Our target is FlgD, a basal-body rod modification protein from Rhodobacterales: MTTPVTGTNPTSSSVFTSSSGGSSASGITSDFETFLRLLTTQATNQDPLEPLDSTEYASQLAQFSMVEQQVQGNELLQGLQSQLALSAMSTVTQWVGLEARAPVAGYFDGATPIVVSPNPDETADDVRLVIEDSEGNVVNDLRLPVSTDNYEWDGRDSDGDLVAVGNYTFSLENYRNEEVLTKSTPEVYGRIRETQFVNNEVVLIMDGGSAINSTDVTALRDPAA

And here is our starting design, a 63-residue minibinder: MPRRDVQALFLYDKEGDTFVFMLMYRDDDGEIIIRKYRFPPEELPEGLEEFQEEFERLRREAR

Predicted complex (target, then binder):
């Protein structure tokens, strides 16, 4: 043994600790990675484990945080993104079988009403729910109250006939003084069929086959009995 | 004695190039409501501080 390799490695680490009076890109990146790794650990412990006290960690990082904007797109940041998505899978998998509220096409199964959660423009005096089939044909055009109250669509077209089983697109048209103000996509409730990990993102597959990012969900509930 | 009326979930939205911090809590009707806080990576320390304040506020209200 011509060199005491063991002594050299610990000495290098001690030297970094000893030079705490200066800032460097390596030091900032290492502290940022440590913080994000701890954040990932917190996410995986959401079941009965004690929450991480992120106030202490946020305060520690605030002293270092503004030095290096160039860590964006860094391999460490991309590794964290992957770790967050994997950690989130354990929680989001528990959403399977629940109904998610999201701005997405609604699936009509032939019997179960589709629940729509409208968000009218606050200046609107008239609101219409426009419902289209997968070919873009309008099957119904309904006047709704200017309200955020849920609306249950029974799957009937403007003639009162049941529409085909399939996916339907919902649009909310806001009017004032008989002029169109805005059009928006209202949120609908749909059952989550499965979760997938795709391109480091957690994707939900809904009844009817629509796919949404888990980050698009705004509410969860038990399906109707 | 669990104190898990409010939960957090941390994700990254590649299209928006933002971290998405999801704060989940049950409303009076038993529905789980999800509040989302979006931060680009360079704003993460301040974003986490803001998120933590909201998390603690909702935990106090859930009592």
């Amino acid at each position: 043994m011509t060199t005491p390799v063991t002594g050299t490695n610990p000495t290098s680490s001690s030297v970094f600790t000893s030079s705490s009076g200066g800032s460097s890109a390596s030091g900032i990146t290492s502290d940022f990675e440590t913080f994000l790794r701890l954040l990932t650990t917190q996410a995986t412990n959401q079941d009965p484990l004690e929450p991480l006290d992120s106030t202490e960690y946020a305060s520690q990082l605030a002293q270092f945080s503004m030095v290096e904007q160039q860590v964006q797109g860094n391999e460490l940041l991309q590794g964290l993104q992957s770790q967050l998505a994997l950690s989130a899978m354990s929680t989001v998998t528990q959403w399977v079988g629940l109904e998610a509220r999201a701005p997405v096409a609604g699936y009509f199964d032939g019997a179960t009403p589709i629940v729509v959660s409208p968000n009218p423009d606050e200046t609107a005096d008239d609101v219409r729910l426009v419902i289209e089939d997968s070919e873009g044909n309008v099957v119904n055009d309904l006047r709704l109250p200017v309200s955020t109250d849920n609306y249950e669509w029974d799957g009937r077209d403007s003639d009162g006939d049941l529409v085909a089983v399939g996916n339907y697109t919902f649009s909310l048209e806001n009017y004032r003084n008989e002029e169109v103000l805005t059009k928006s996509t209202p949120e609908v409730y749909g059952r989550i069929r499965e979760t997938q990990f795709v391109n480091n993102e957690v994707v939900l597959i809904m009844d009817g086959g629509s796919a949404i990012n888990s980050t698009d969900v705004t509410a969860l509930r038990d399906p109707a009995a | 004695m669990p104190r898990r009326d409010v939960q957090a979930l941390f994700l990254y939205d590649k299209e928006g190039d933002t971290f998405v911090f999801m704060l989940m809590y049950r409303d009076d009707d038993g529905e789980i409501i999800i509040r989302k806080y979006r931060f680009p990576p360079e704003e993460l320390p301040e974003g986490l501080e803001e998120f933590q304040e909201e998390f603690e506020r909702l935990r106090r209200e859930a009592r």

Let's walk around the site. The binder has three strands and a helix. Its third strand pairs with a target strand, binder Ile32 and Ile34 making backbone hydrogen bonds to target Leu220 and Thr218. Nonpolar binder side chains rest on the target's helices, around Leu39, Leu80 and Trp95, while a binder loop approaches target Glu201.

Nothing here is measured in a laboratory; structures and binding effects alike are computational predictions. A script chooses the swaps, building each mutant from the best design so far, which I'll call the incumbent.

## Mutant 1: along the helix

Following P45V+E49R+Q52E, this binder is predicted to bind more tightly. Binder Pro45 only grazes the target, whereas valine packs against target Leu61, and removing proline may also steady the helix. The new Arg49 makes little contact, and Glu52 keeps the glutamine's hydrogen bond to target Ser54. We can't separate their contributions, and all three go forward.

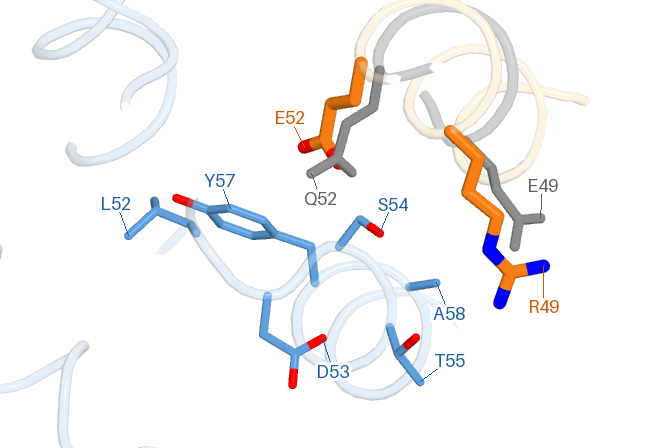
Q52E and E49R near target Ser54 and Ala58, with old side chains gray, new ones orange and target residues blue. The close-ups each come from a single predicted structure, whose polar contacts are dashed; the text goes by what most predictions agree on, which may be fewer bonds.

## Mutant 2: the pairing strand

In terms of predicted binding, I32L+I33S+I34W is a large step backward. Binder positions 32 and 34 lose their backbone hydrogen bonds, the pose shifts, and binder Glu31 loses its salt bridge to target Arg101. Perhaps tryptophan is too bulky for the isoleucine's place beside target Trp95, although giving up three strand-favoring isoleucines could itself loosen the pairing.

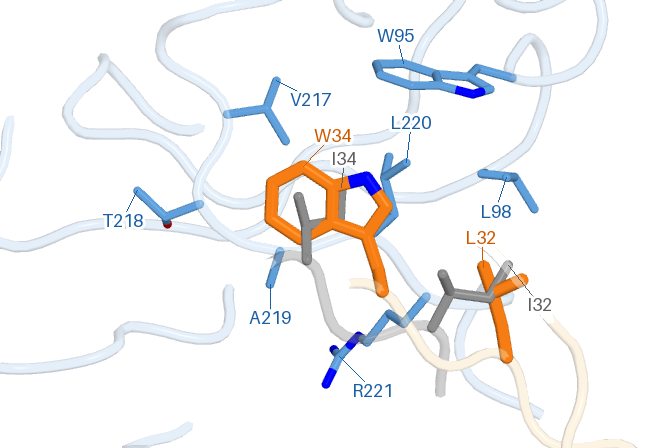
I34W and I32L near target Trp95, Thr218 and Leu220.

## Mutant 3: the start of the helix

Think of D17E+L44Q+V45F as a large downgrade to modelled binding. The binder's Phe45 actually reaches more of the target than valine does, adding Ala62, Phe64 and Val67 to Leu61. Binder positions 17 and 44 contribute little contact before or after. So the contacts don't explain the loss; possibly Leu44 supports the binder's own fold.

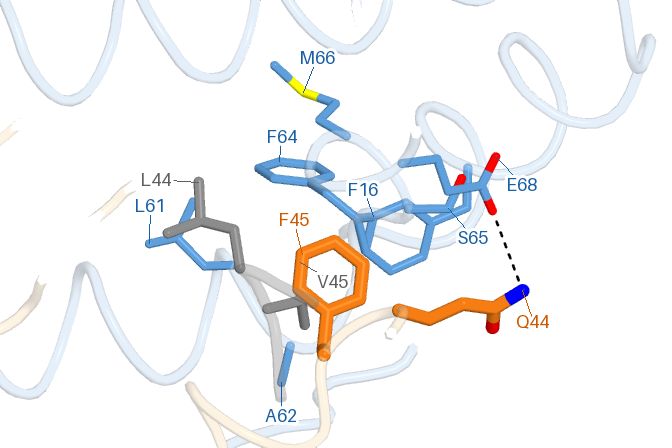
V45F and L44Q near target Leu61, Ala62 and Phe64.

## Mutant 4: loop and helix charges

Against this target, E15R+R59I is a better predicted binder than the incumbent. Binder Glu15 merely brushes target Glu201, but arginine lies against target Asn213 and forms a salt bridge with Asp216. A positive charge plausibly suits this acidic patch. Binder position 59 loses only a glancing contact, though neither swap is tested alone. Both are carried forward.

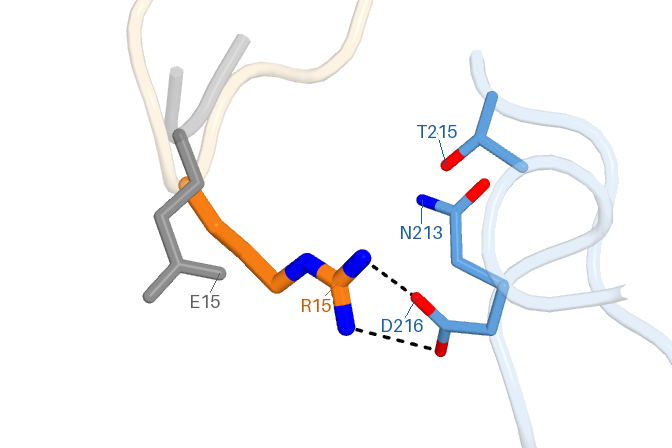
E15R beside target Asn213, Thr215 and Asp216.

## Mutant 5: loops and position 32

What R4E+I32L+P41L+E42M does to computed binding is reduce it sharply. This time, binder Leu32 keeps the backbone bond to target Leu220, and position 4 gives up very little. But Leu41 meets target Val71 where proline met Leu77, and Met42 loses the glutamate's packing against target Gln72. Losing proline's rigidity may unsettle that loop.

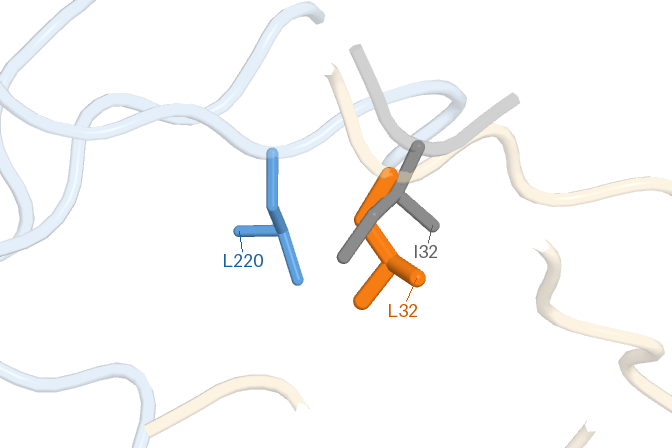
I32L beside target Leu220.

## Mutant 6: two basic residues

Following R15Y+K36L, we expect this binder to bind far less tightly. No reliable pose emerges, so I can only tell you what is removed: binder Arg15's salt bridge to target Asp216, and binder Lys36's hydrogen bonds to the target backbone at Thr215 and Asp216. Neither replacement is charged, and leucine's side chain cannot hydrogen-bond, which may account for the loss.

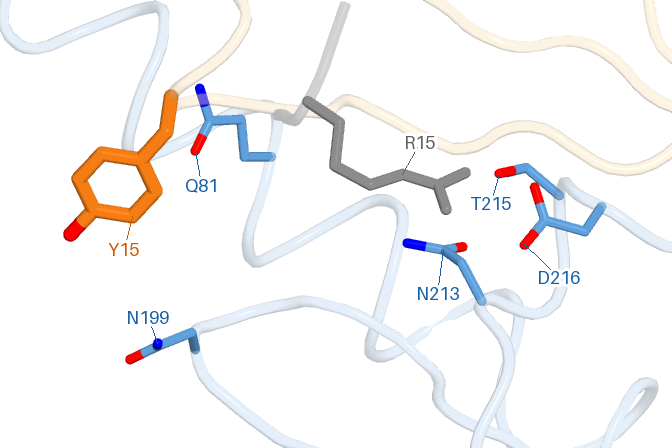
R15Y, laid onto the incumbent's pose, near target Asn213, Thr215 and Asp216.

## Mutant 7: four polar positions

For predicted binding, Q7I+K14L+E31D+K36E is a long step back from the incumbent. Each swap removes a polar link. Binder position 7 loses its hydrogen bond to target Gln46, and position 14 its bond to the backbone of target Asn199. The shorter Asp31 no longer engages target Arg101 or Tyr189. And Glu36 cannot donate lysine's hydrogen bonds to the target backbone. Any of these could matter.

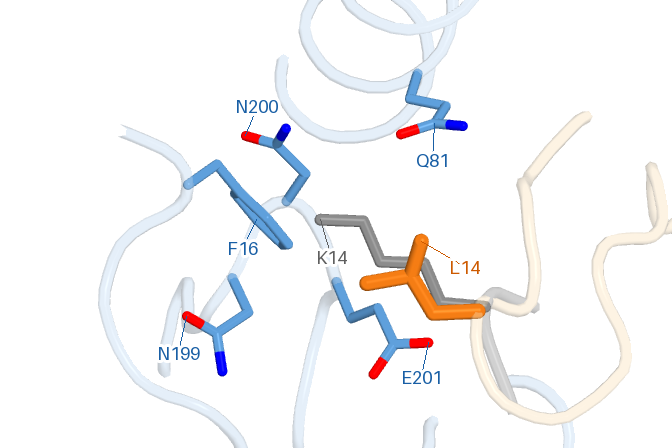
K14L near target Asn199 and Glu201.

## Mutant 8: mostly the first strand

Think of F10W+Y12L+D13K+R38N as a major downgrade in predicted binding. In a shifted pose, binder Trp10 trades target Leu39 and Ala43 for Phe35 and Leu84, while Leu12 loses the tyrosine's contact with target Leu77. Binder Lys13 removes a like-charge pairing, but also a hydrogen bond to target Thr215; position 38 is marginal throughout. The original aromatics may simply fit these helices better.

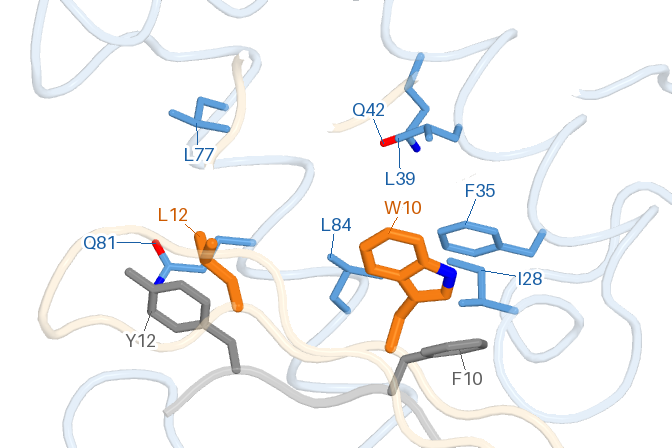
F10W and Y12L among target Phe35, Leu39, Leu77 and Gln81.

## Mutant 9: the amino terminus and second strand

Regarding the target, R3L+R4K+F19I+E42D is computed to be a worse binder than the incumbent. Binder Phe19 spans target Leu77, Leu80 and Leu84, whereas isoleucine scarcely reaches Leu80. The smaller side chain probably leaves that patch underfilled. But binder positions 3, 4 and 42 also lose touch with the target, so the blame may be shared.

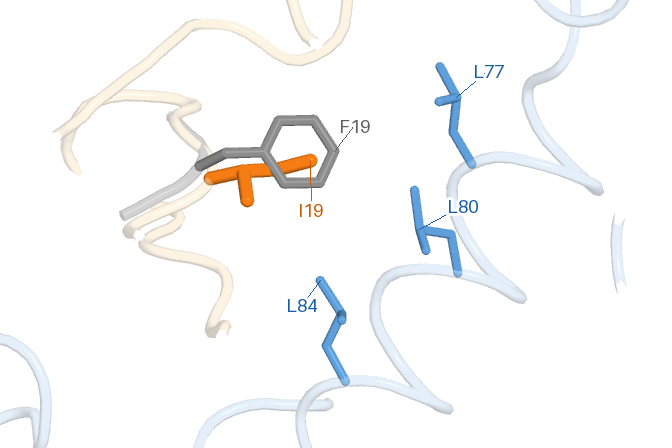
F19I facing target Leu77, Leu80 and Leu84.

## Mutant 10: aromatic positions

What F10Y+F19I+E42Y+V45R does to predicted binding is reduce it. Binder Tyr10 keeps the phenylalanine's contacts, but Ile19 again covers only target Leu80. Binder Tyr42 leaves target Gln72, and Arg45 rests on target Ser65 where valine met Phe64 and Glu68. Both mutants carrying F19I fall short, which suggests the ring matters, though both also change position 42.

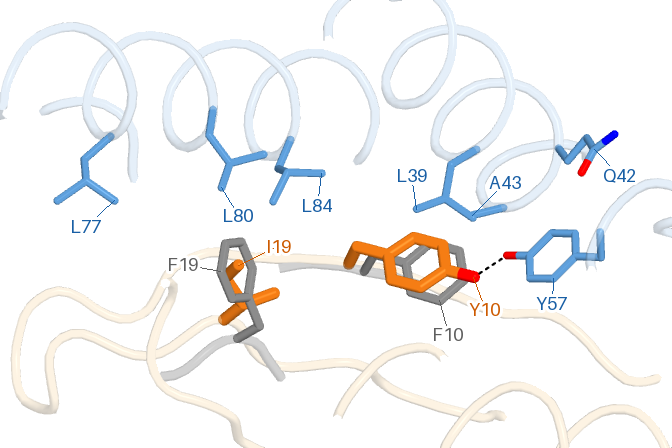
F10Y and F19I near target Leu39, Ala43 and Leu80.

## Mutant 11: polar swaps in the sheet

Following A8E+M24Q, this binder is expected to bind about as tightly as the incumbent. Binder position 8 stays at the fringe, while Gln24 turns methionine's faint contact with target Trp95 into a hydrogen bond. Elsewhere, some packing and binder Glu31's salt bridge disappear, so gains and losses may cancel. We keep the incumbent.

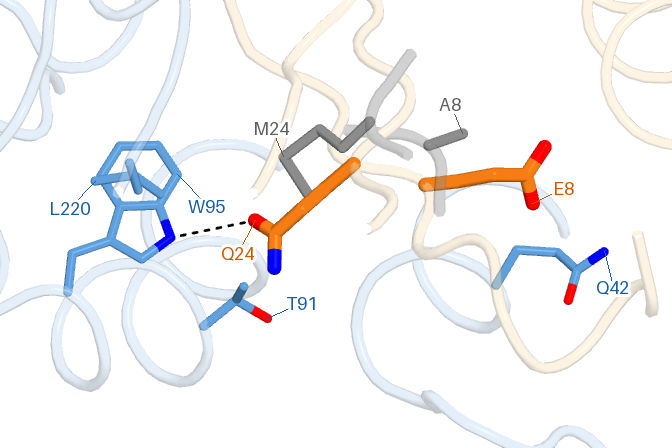
A8E and M24Q near target Gln42 and Trp95.

## Mutant 12: acids to amides

In terms of modelled binding, D13N+D17N is a step backward. Binder Asp13 sits near the target's negative Glu201 and Asp216, and asparagine removes that pairing while keeping the hydrogen bond to target Thr215. Binder position 17 hardly engages either way. But binder Arg15 loses its packing and salt bridge. Perhaps one of the aspartates helps position that arginine.

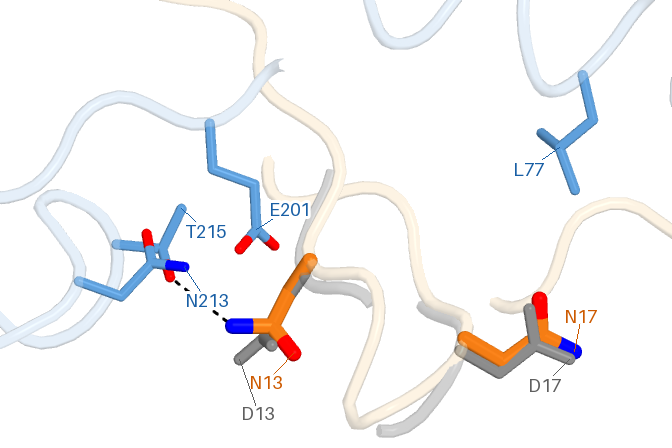
D13N and D17N near target Leu77, Glu201 and Thr215.

## Mutant 13: the periphery

Think of R4G+D5E+A8P+F55R as an upgrade to predicted binding. The swapped residues' contacts don't tell us why: the old ones touch lightly at most, and among the new ones only Arg55 brushes the target, at Ala43. The effect may be indirect, since the pose shifts and target Thr215 gains a hydrogen bond from binder Arg15 and packing from Met22. This mutant becomes the incumbent.

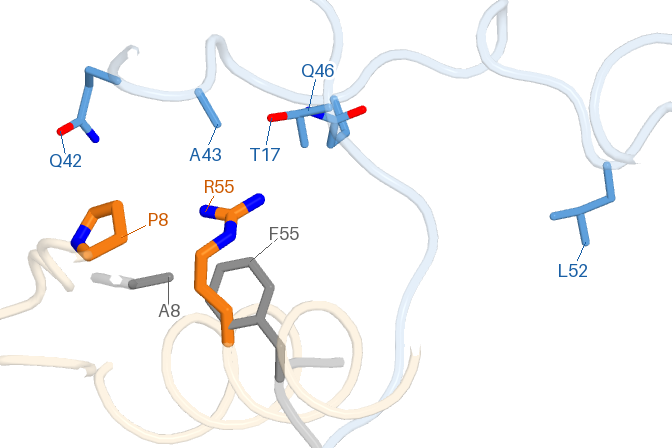
F55R and A8P near target Gln42, Ala43 and Gln46.

## Mutant 14: moving arginines

Against the target, K14R+R49V+R57E is predicted to be about as good a binder as the incumbent. Binder Arg14 retains lysine's packing and backbone hydrogen bond with target Glu201, though not its contacts with target Asn199 and Gln81. Those seem dispensable here. The two helix positions make little or no contact either way, and the incumbent stays.

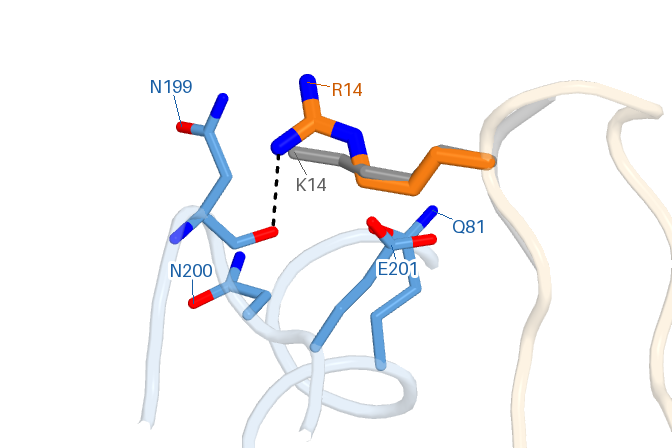
K14R near target Gln81, Asn199 and Glu201.

## Mutant 15: positions 2 and 14

What P2S+K14R does to computed binding is essentially nothing. Binder position 2 has no lasting target contact as either residue. The pose shifts, and Arg14 now hydrogen-bonds to target Gln81 while still holding Glu201. Arginine looks like a reasonable substitute for lysine, being similarly long and positive, but neither swap is kept.

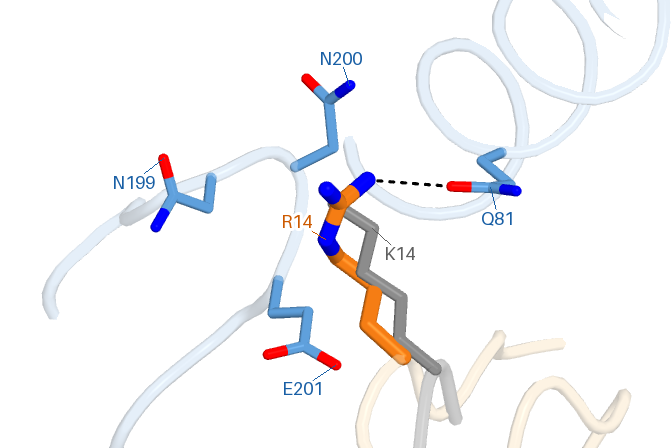
K14R with target Gln81 and the stretch from Asn199 to Glu201.

## Mutant 16: two lysines and a glutamate

Following K14N+K36Y+E50N, this binder is predicted to bind much less tightly. The short, neutral Asn14 hydrogen-bonds to target Gln81 but lets go of Asn199 and Glu201. Binder Tyr36 still bonds to the target backbone and even adds packing, while position 50 stays out of contact. The released loop or the bulky tyrosine could be responsible, and the pose shifts too.

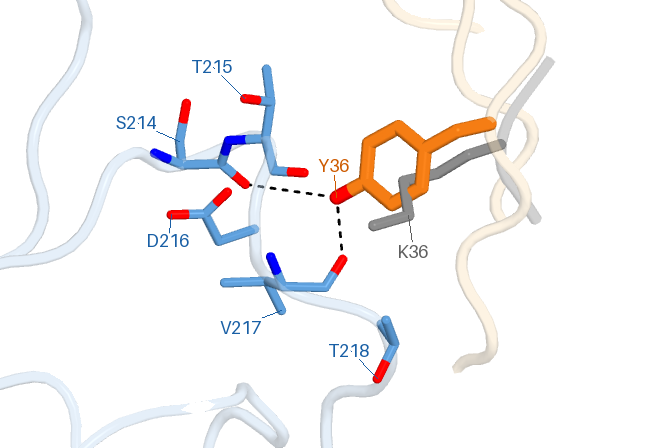
K36Y beside target Thr215 and Val217.

## Mutant 17: loop, strand and tail

In terms of predicted binding, K14R+R35P+R63Q is neither a gain nor a loss. Binder Arg14 again holds target Glu201, and positions 35 and 63 have no stable contact before or after. Proline often disrupts strands, yet here the binder seems to adjust: the pose moves, and its Lys36 switches from the backbone of target Thr215 to Val217. The incumbent stands.

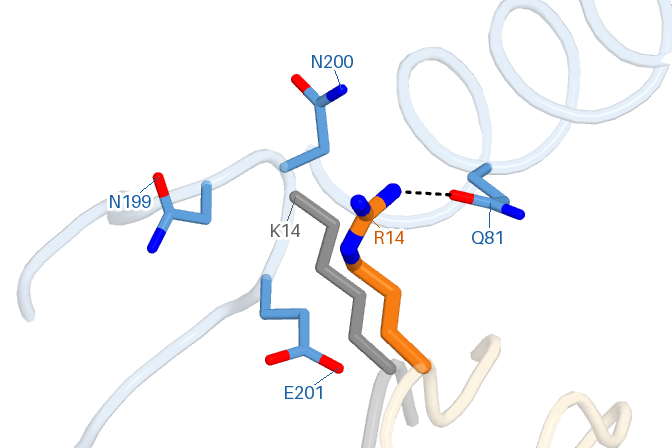
K14R alongside target Gln81, Asn200 and Glu201.

## What this target wants

Our best design is mutant 13, predicted to bind far better than the start, with a confidently modelled interface. It carries R4G+D5E+A8P+E15R+P45V+E49R+Q52E+F55R+R59I.

Here is its sequence: MPRGEVQPLFLYDKRGDTFVFMLMYRDDDGEIIIRKYRFPPEELVEGLREFEEERERLIREAR

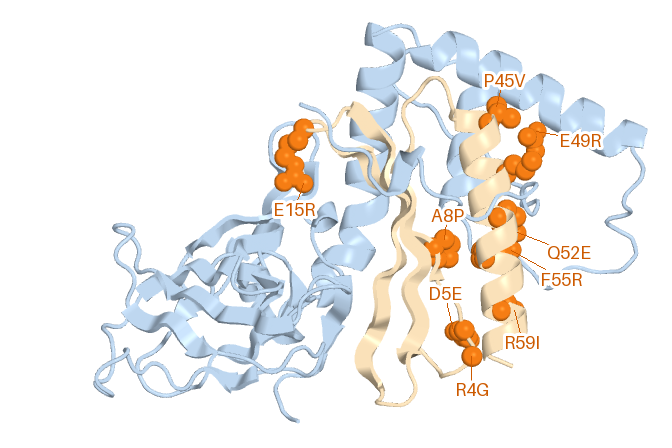
The final complex, with the target pale blue, the binder pale orange and side chains that differ from the start as orange spheres.

So what do the predictions favor, remembering that swaps always come in groups? First, a paired strand, with binder Ile32 and Ile34 along target Leu220 and Thr218, and Lys36 donating a hydrogen bond to the target backbone. Binder Glu31 reaches target Arg101, although one mutant loses that bridge without a net cost.

Second, they favor nonpolar cover for the target's helices: binder Leu9 on target Trp95, aromatics at binder positions 10, 12 and 19 against target leucines, and a compact valine at binder position 45 by target Phe64.

Third, they favor long, positive side chains facing target Glu201 and Asp216: lysine or arginine at binder position 14, and arginine at 15.

And they caution against shrinking binder Phe19, putting a bulky ring at 34, replacing Lys36, or altering Pro41 and Glu42. Even neutralizing binder Asp13 and Asp17 lowers predicted binding, so before you remove an apparent charge clash, look at what happens to its neighbors.